The starting design is an 89-residue minibinder that lies against a toxin from Roseobacteraceae, possibly a single domain of a larger protein.

The target sequence is: MSRVTFSPAAAADMDAIWDYTVNEWGADQADRYTDDIRDVCISLARGEKRGRIVDVREGYLKHAVGRHLVFFRSTDTGIEVIRILHQSMDVGRHL

The starting binder sequence is: MTLEEVLEKFKEKVIKIFGEYPFDEDSIDDFLEELEGKSKEEKKEAIKNQLENLFMGIYDEYKGKFSKEKMKEAENLLDKTKEEALELV

Modelled complex:
């Protein structure tokens, strides 16, 4: 079975996204949005979706979901999610 | 007009309003890939959800940085883009 693992930083990113979305847009939106992110991660781990190369970090891939980018790398069993950053963020500063 | 062309025009108009596009260069292609294999109803729901997410992203980035008029213009653009995209599915 394909696996998705979250780095400590990525897990914190998910928590922060949920908290911010609850505060700005409500709990229903927060649940739906974070479920969408998890679903994309699962699809990436299964090879159903492809990542794109991250110029600033060799070996890292990215894939957009909603207003965020999932940054990850391939593993023997699926993917490891490294960060989940808002699309407007400076990628070099936060990776 | 294709869905890709509708979304590329949206990007051009966002640039016209704000002088920049706040989303990743591959975001449109990633979204189009998400739609592959979905039913008509699933595509419509994904389009609605995506345009809501894009508005939230614009709001997150530009609230307090641009006039209320520009923010409203962006909101109207997103509504119009949603209507155009849903007609193509």
């Amino acid at each position: 079975m394909s696996r998705v693992t979250f780095s400590p930083a990525a897990a914190a990113d998910m928590d922060a996204i949920w908290d911010y979305t609850v505060n700005e847009w409500g709990a229903d939106q927060a649940d739906r949005y974070t479920d969408d992110i998890r679903d994309v991660c699962i699809s990436l781990a299964r090879g159903e979706k492809r990542g794109r190369i991250v110029d600033v970090r060799e070996g890292y891939l990215k894939h957009a979901v909603g207003r965020h980018l999932v940054f990850f790398r391939s593993t023997d069993t699926g993917i490891e999610v490294i960060r989940i950053l808002h699309q407007s963020m400076d990628v070099g500063r936060h990776l | 007009m294709t869905l890709e062309e509708v979304l590329e025009k949206f990007k051009e108009k966002v640039i016209k309003i704000f002088g920049e596009y706040p989303f990743d260069e591959d975001s449109i292609d990633d979204f189009l890939e998400e739609l592959e294999g979905k039913s008509k109803e699933e595509k419509k729901e994904a389009i609605k959800n995506q345009l809501e997410n894009l508005f939230m992203g614009i709001y997150d980035e530009y609230k307090g940085k641009f006039s209320k008029e520009k923010m409203k213009e962006a909101e109207n653009l997103l509504d119009k883009t949603k209507e155009e995209a849903l007609e193509l599915v």

The binder's second helix and the preceding loop meet the target's strands and loops, where binder Asp24 and Asp30 form salt bridges with target Lys62 and Arg52. Its third helix runs past target Tyr20, Trp25, Gln29, Tyr33 and Arg67. All structures and binding outcomes described here are computational estimates, and none has been measured.

The first step, Asp30→Gln in the second helix, probably leaves the binder holding the target about as tightly. Aspartate pairs with target Arg52, rests against His63 and Ala64, and hydrogen-bonds to the Ala64 backbone. Glutamine gives up the salt bridge but keeps the backbone bond and still touches Arg52 and His63, suggesting that the charge is dispensable if that bond survives. The starting sequence remains the working design.

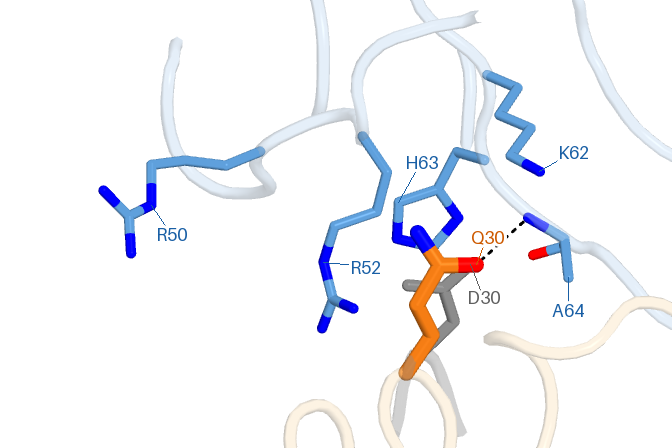
Asp30→Gln near target Arg52, His63 and Ala64, with the old side chain gray, the new one orange and target residues blue. Each close-up shows one of several predicted models, with close polar atoms joined by dashes; the discussion ignores those that don't recur across predictions.

For Asn53→Asp, in the third helix, predicted affinity is severely compromised. Asparagine lies against target Tyr33 and Gly66, whereas the variant cannot be placed reliably on the target. The two side chains are nearly the same shape, so the likely cost is stripping water from a carboxylate in a site that does not compensate it. Asparagine stays.

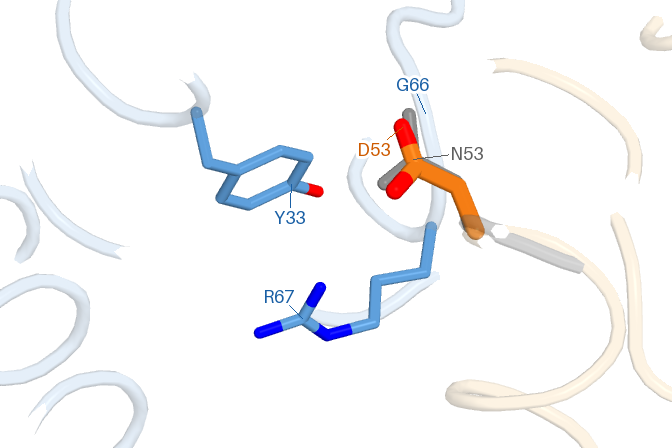
Asn53→Asp laid onto the earlier design's pose, beside target Tyr33, Gly66 and Arg67.

Asp30→Arg is predicted to fall far below the working design. No dependable pose emerges, so the new contacts are unknown. A long, positive side chain facing target Arg52 would plausibly bring both repulsion and crowding, and the replacement is dropped.

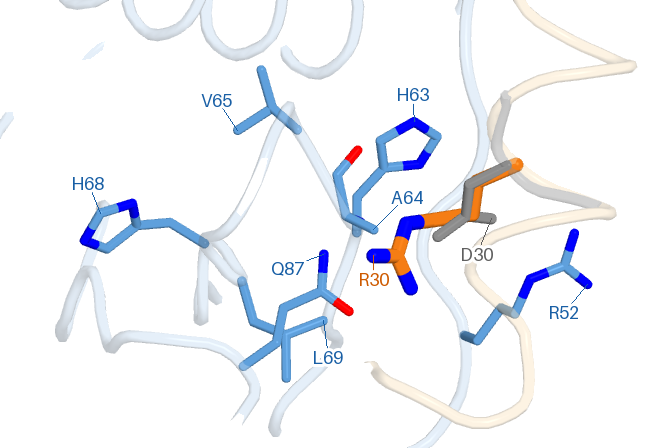
Asp30→Arg laid onto the earlier design's pose, among target residues including Arg52, His63 and Ala64.

In this model, Asp30→Leu appears to make the binder much worse at binding, and its placement is again uncertain. Leucine is close to aspartate in shape but can neither pair with target Arg52 nor hydrogen-bond to the Ala64 backbone. Since glutamine is tolerated, the missing hydrogen bond seems the likelier fault. Asp30 is retained.

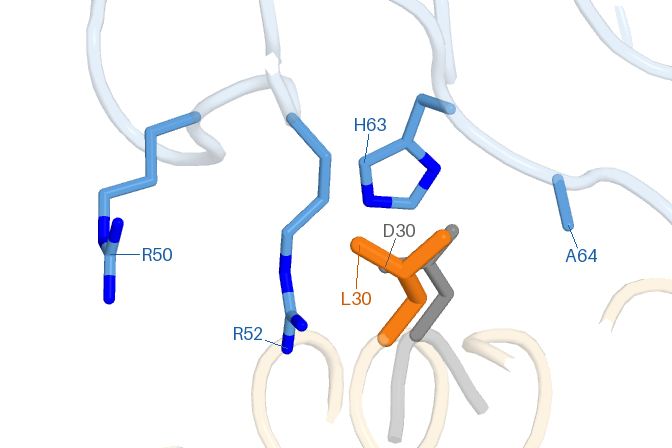
Asp30→Leu with target Arg50, Arg52, His63 and Ala64.

Glu34→Asp, one turn along the second helix, probably tightens binding. Glutamate only grazes target Lys49, while aspartate settles against it, forms a salt bridge and also hydrogen-bonds to target His63. With the charge unchanged, the shorter side chain apparently positions its carboxylate better. Asp34 enters the working design.

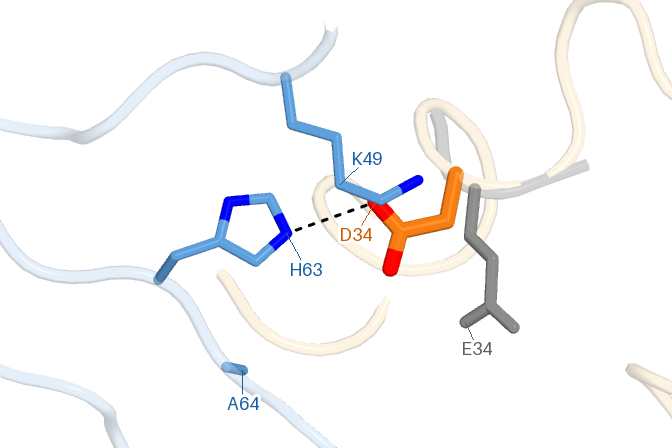
Glu34→Asp with target Lys49, His63 and Ala64.

Predicted affinity declines with Asp24→Leu, in the loop before the second helix. Leucine preserves the contact with target Leu69 and the main-chain hydrogen bond to Gln87, but loses the salt bridge to Lys62. A hydrophobic neighbor for Leu69 seems a poor exchange for that ion pair, and aspartate stays.

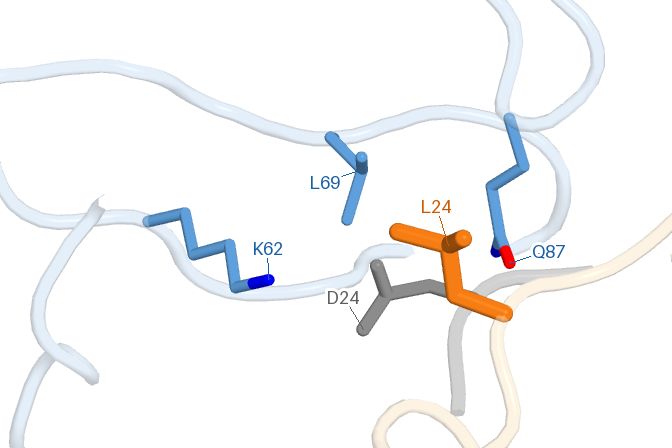
Asp24→Leu with target Lys62, Leu69 and Gln87.

Asp60→Glu, in the third helix, is predicted to outperform the working design. Both acids form a salt bridge with target Arg67 and a hydrogen bond with His86. Glutamate trades a hydrogen bond to Tyr20 for one to Trp25, while lying against both Tyr20 and Arg67. The extra methylene appears to give a better reach into this group of side chains, and Glu60 is carried forward.

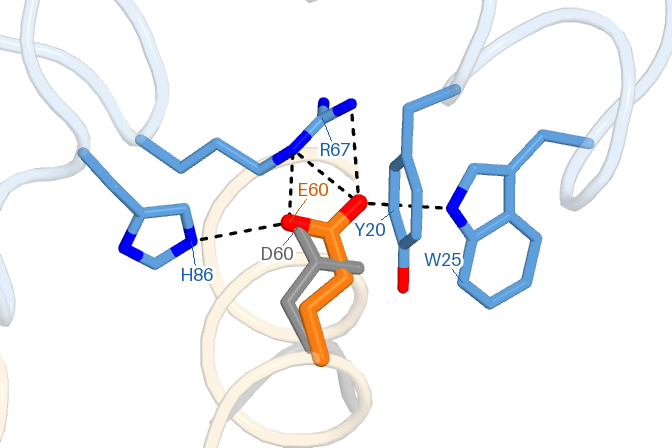
Asp60→Glu with target Tyr20, Trp25, Arg67 and His86.

As modelled, Glu33→Ser in the second helix leaves binding about where it was. Glutamate forms a salt bridge with target Arg52, and serine makes no lasting contact. The loss may matter little because binder Asp30 also pairs with that arginine. The working design keeps Glu33.

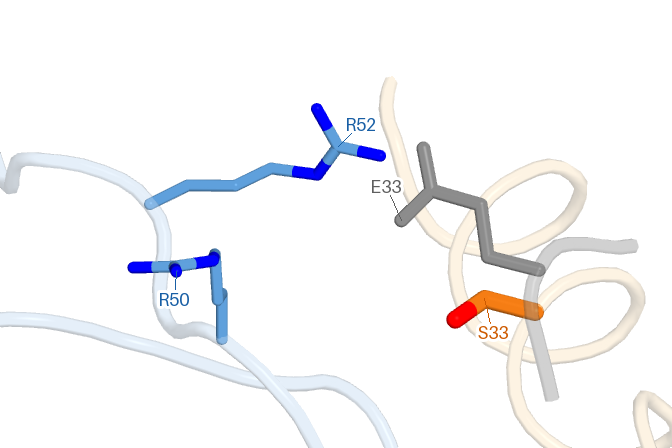
Glu33→Ser with target Arg50 and Arg52.

Asn53→Gln probably makes the binder grip more tightly. Glutamine keeps asparagine's contacts with target Tyr33 and Gly66 and adds hydrogen bonds to Gln29 and Arg67. Taken with the aspartate result, this suggests a site suited to a neutral amide long enough to reach those partners. Gln53 is adopted.

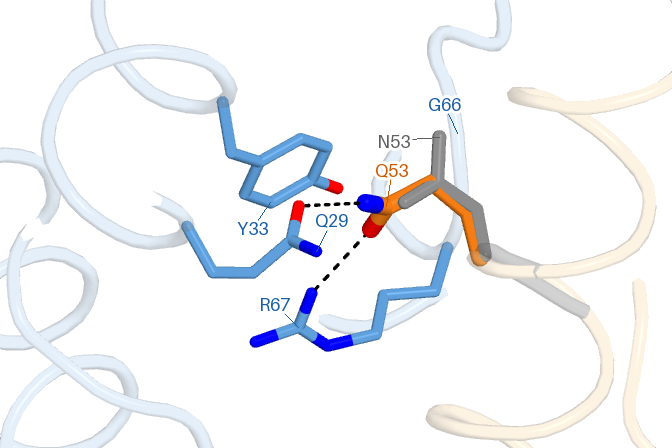
Asn53→Gln with target Gln29, Tyr33, Gly66 and Arg67.

With Asp30→Ser, predicted affinity is reduced. Serine only brushes target Arg52, His63 and Ala64, making neither the salt bridge nor the backbone hydrogen bond. Polarity alone seems insufficient: of the residues tried here, only aspartate and glutamine are seen to bond with Ala64, and they fare best. Aspartate remains.

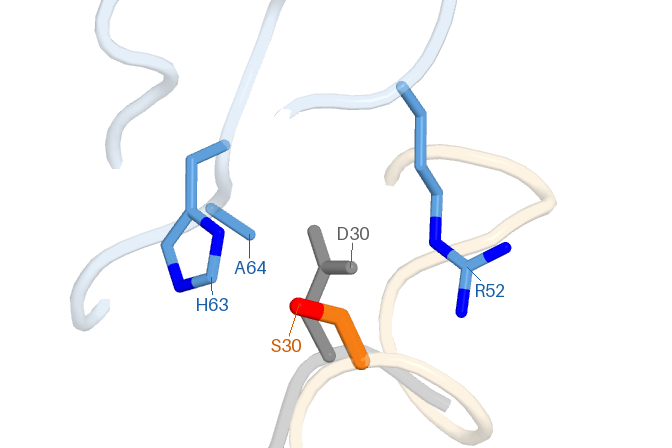
Asp30→Ser with target Arg52, His63 and Ala64.

Glu87→Lys, in the fourth helix, roughly matches the working design in the predictions. Neither residue has a persistent contact with the target, which fits the indifference to charge reversal. Elsewhere, binder Lys63 picks up a salt bridge with target Glu24, without evident benefit. The replacement is not kept.

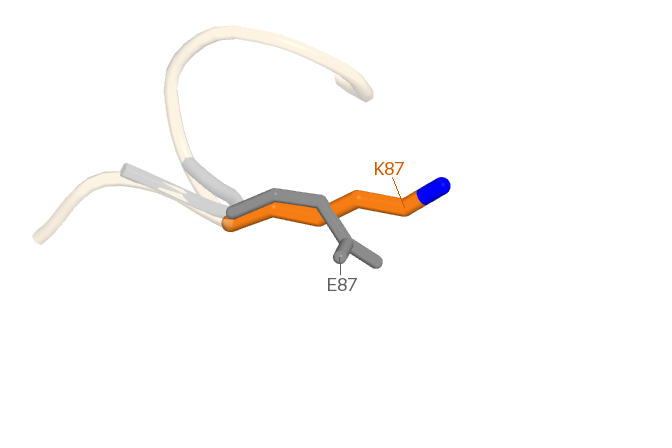
Glu87→Lys, with no target residue close enough to be drawn.

The next step combines Ser27→Met and Phe66→His, and in this model the pair appears to improve binding. In the second helix, serine's hydrogen bond to target Gln87 gives way to methionine's contacts with Ala64 and Gln87, which a long, flexible, nonpolar side chain is well suited to make. Binder position 66, in a loop, has no sustained target contact with either residue. Binder Gln50 also comes to rest against target Gly66. Methionine offers the more visible explanation, but neither replacement is tried alone, so the credit cannot be divided. Both join the working design.

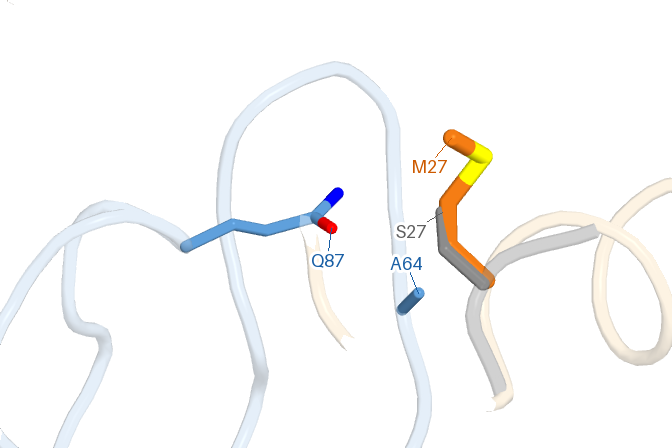
Ser27→Met with target Ala64 and Gln87.

Glu52→Arg, in the third helix, probably makes little difference to binding. Glutamate hydrogen-bonds to target Gln29, whereas arginine sits near the like charge of target Arg32, and binder Gln53 loses its own bond to Gln29. These changes look unfavorable, and the contacts do not explain why they are tolerated. Glu52 stays.

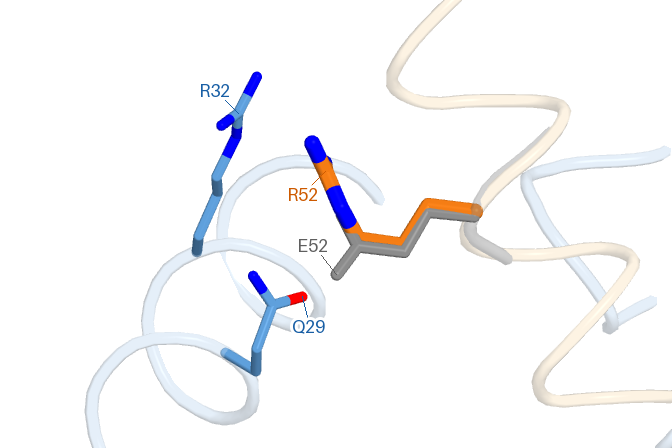
Glu52→Arg with target Gln29 and Arg32.

When Gln50→Leu and Glu52→Arg are made together, predicted affinity drops sharply. Glutamine, also in the third helix, touches target Gly66 and hydrogen-bonds to its backbone; leucine loses steady contact altogether. Arg52 of the binder again lies by target Arg32, now with a salt bridge to Asp36.

The rest of the interface shifts too. Binder Gln53 gains bonds to target Asp36 and the Gly66 backbone, and binder Pro22 exchanges its main-chain bond to Ser88 for one to Gln87. Binder Asp24 loses its salt bridge to Lys62, and Met27 parts from Gln87. Because Glu52→Arg alone is about neutral, the damage likely comes from Gln50→Leu, by itself or in combination. Neither replacement is kept.

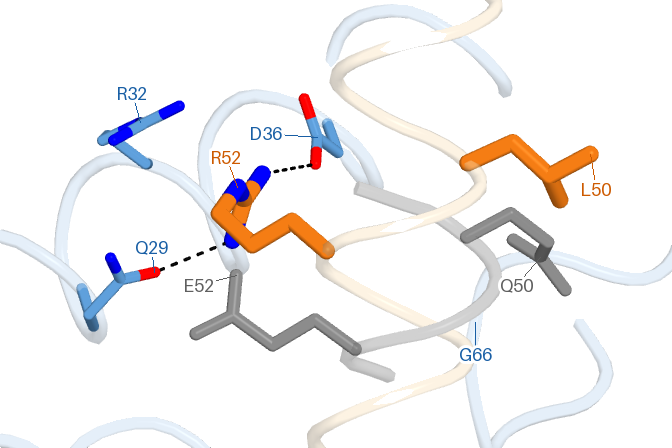
Gln50→Leu and Glu52→Arg with target Gln29, Arg32, Asp36 and Gly66.

Glu60→Leu is predicted to underperform the working design by a wide margin, and yields no trustworthy pose. Leucine might seem at home beside target Tyr20 and Trp25, but it cannot reproduce glutamate's salt bridge to Arg67 or its hydrogen bonds to Trp25 and His86. The site apparently calls for the carboxylate that aspartate and glutamate share, and Glu60 stays.

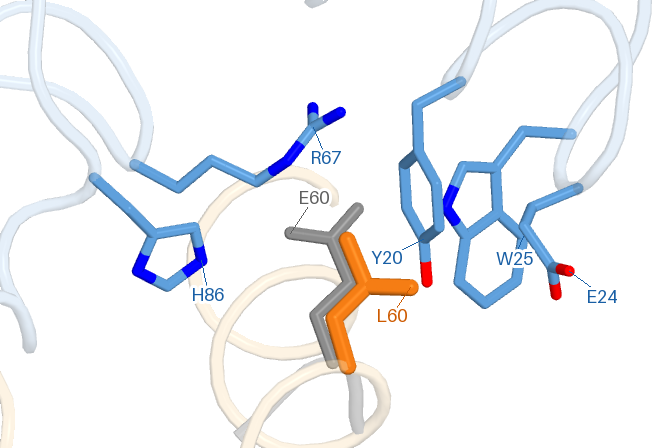
Glu60→Leu laid onto the earlier design's pose, among target Tyr20, Glu24, Trp25, Arg67 and His86.

In the model, Asp24→Thr appears to weaken binding. Threonine keeps the contact with target Leu69 and the main-chain bond to Gln87, and adds a further hydrogen bond to Gln87, but no longer engages Lys62. Leucine and threonine both lose this salt bridge and both fare worse, which points to the charge as the useful feature. Asp24 is retained.

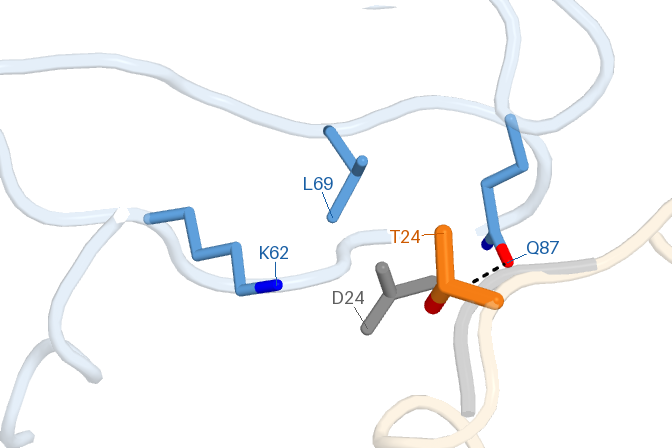
Asp24→Thr with target Lys62, Leu69 and Gln87.

The best design overall carries Ser27→Met, Glu34→Asp, Asn53→Gln, Asp60→Glu and Phe66→His. It is predicted to bind far better than the starting design, with a confidently modelled interface.

Its sequence is: MTLEEVLEKFKEKVIKIFGEYPFDEDMIDDFLEDLEGKSKEEKKEAIKNQLEQLFMGIYEEYKGKHSKEKMKEAENLLDKTKEEALELV

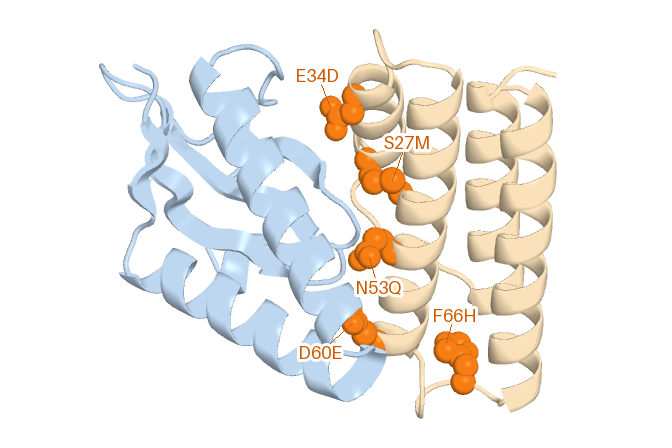
The final complex, with the target pale blue, the binder pale orange and the side chains that differ from the start as orange spheres.

Against this target, the predictions favor acidic side chains fitted to particular basic partners: aspartate at binder position 24 for target Lys62, the shorter aspartate at 34 for Lys49 and His63, and the longer glutamate at 60 for Arg67, Trp25 and His86. Position 30 needs a side chain that can hydrogen-bond to the Ala64 backbone, with aspartate and glutamine both serving. Glutamine is favored at 53, between Gln29 and Arg67, and appears worth keeping at 50 for the Gly66 backbone. Methionine at 27 covers Ala64 and Gln87, though its support comes only in company with histidine at 66.

Binder positions 33, 52 and 87 tolerate the single replacements tried. The predictions disfavor leucine in place of the hydrogen-bonding or charged residues at 24, 30, 60 and probably 50, along with threonine at 24, arginine or serine at 30, and aspartate at 53.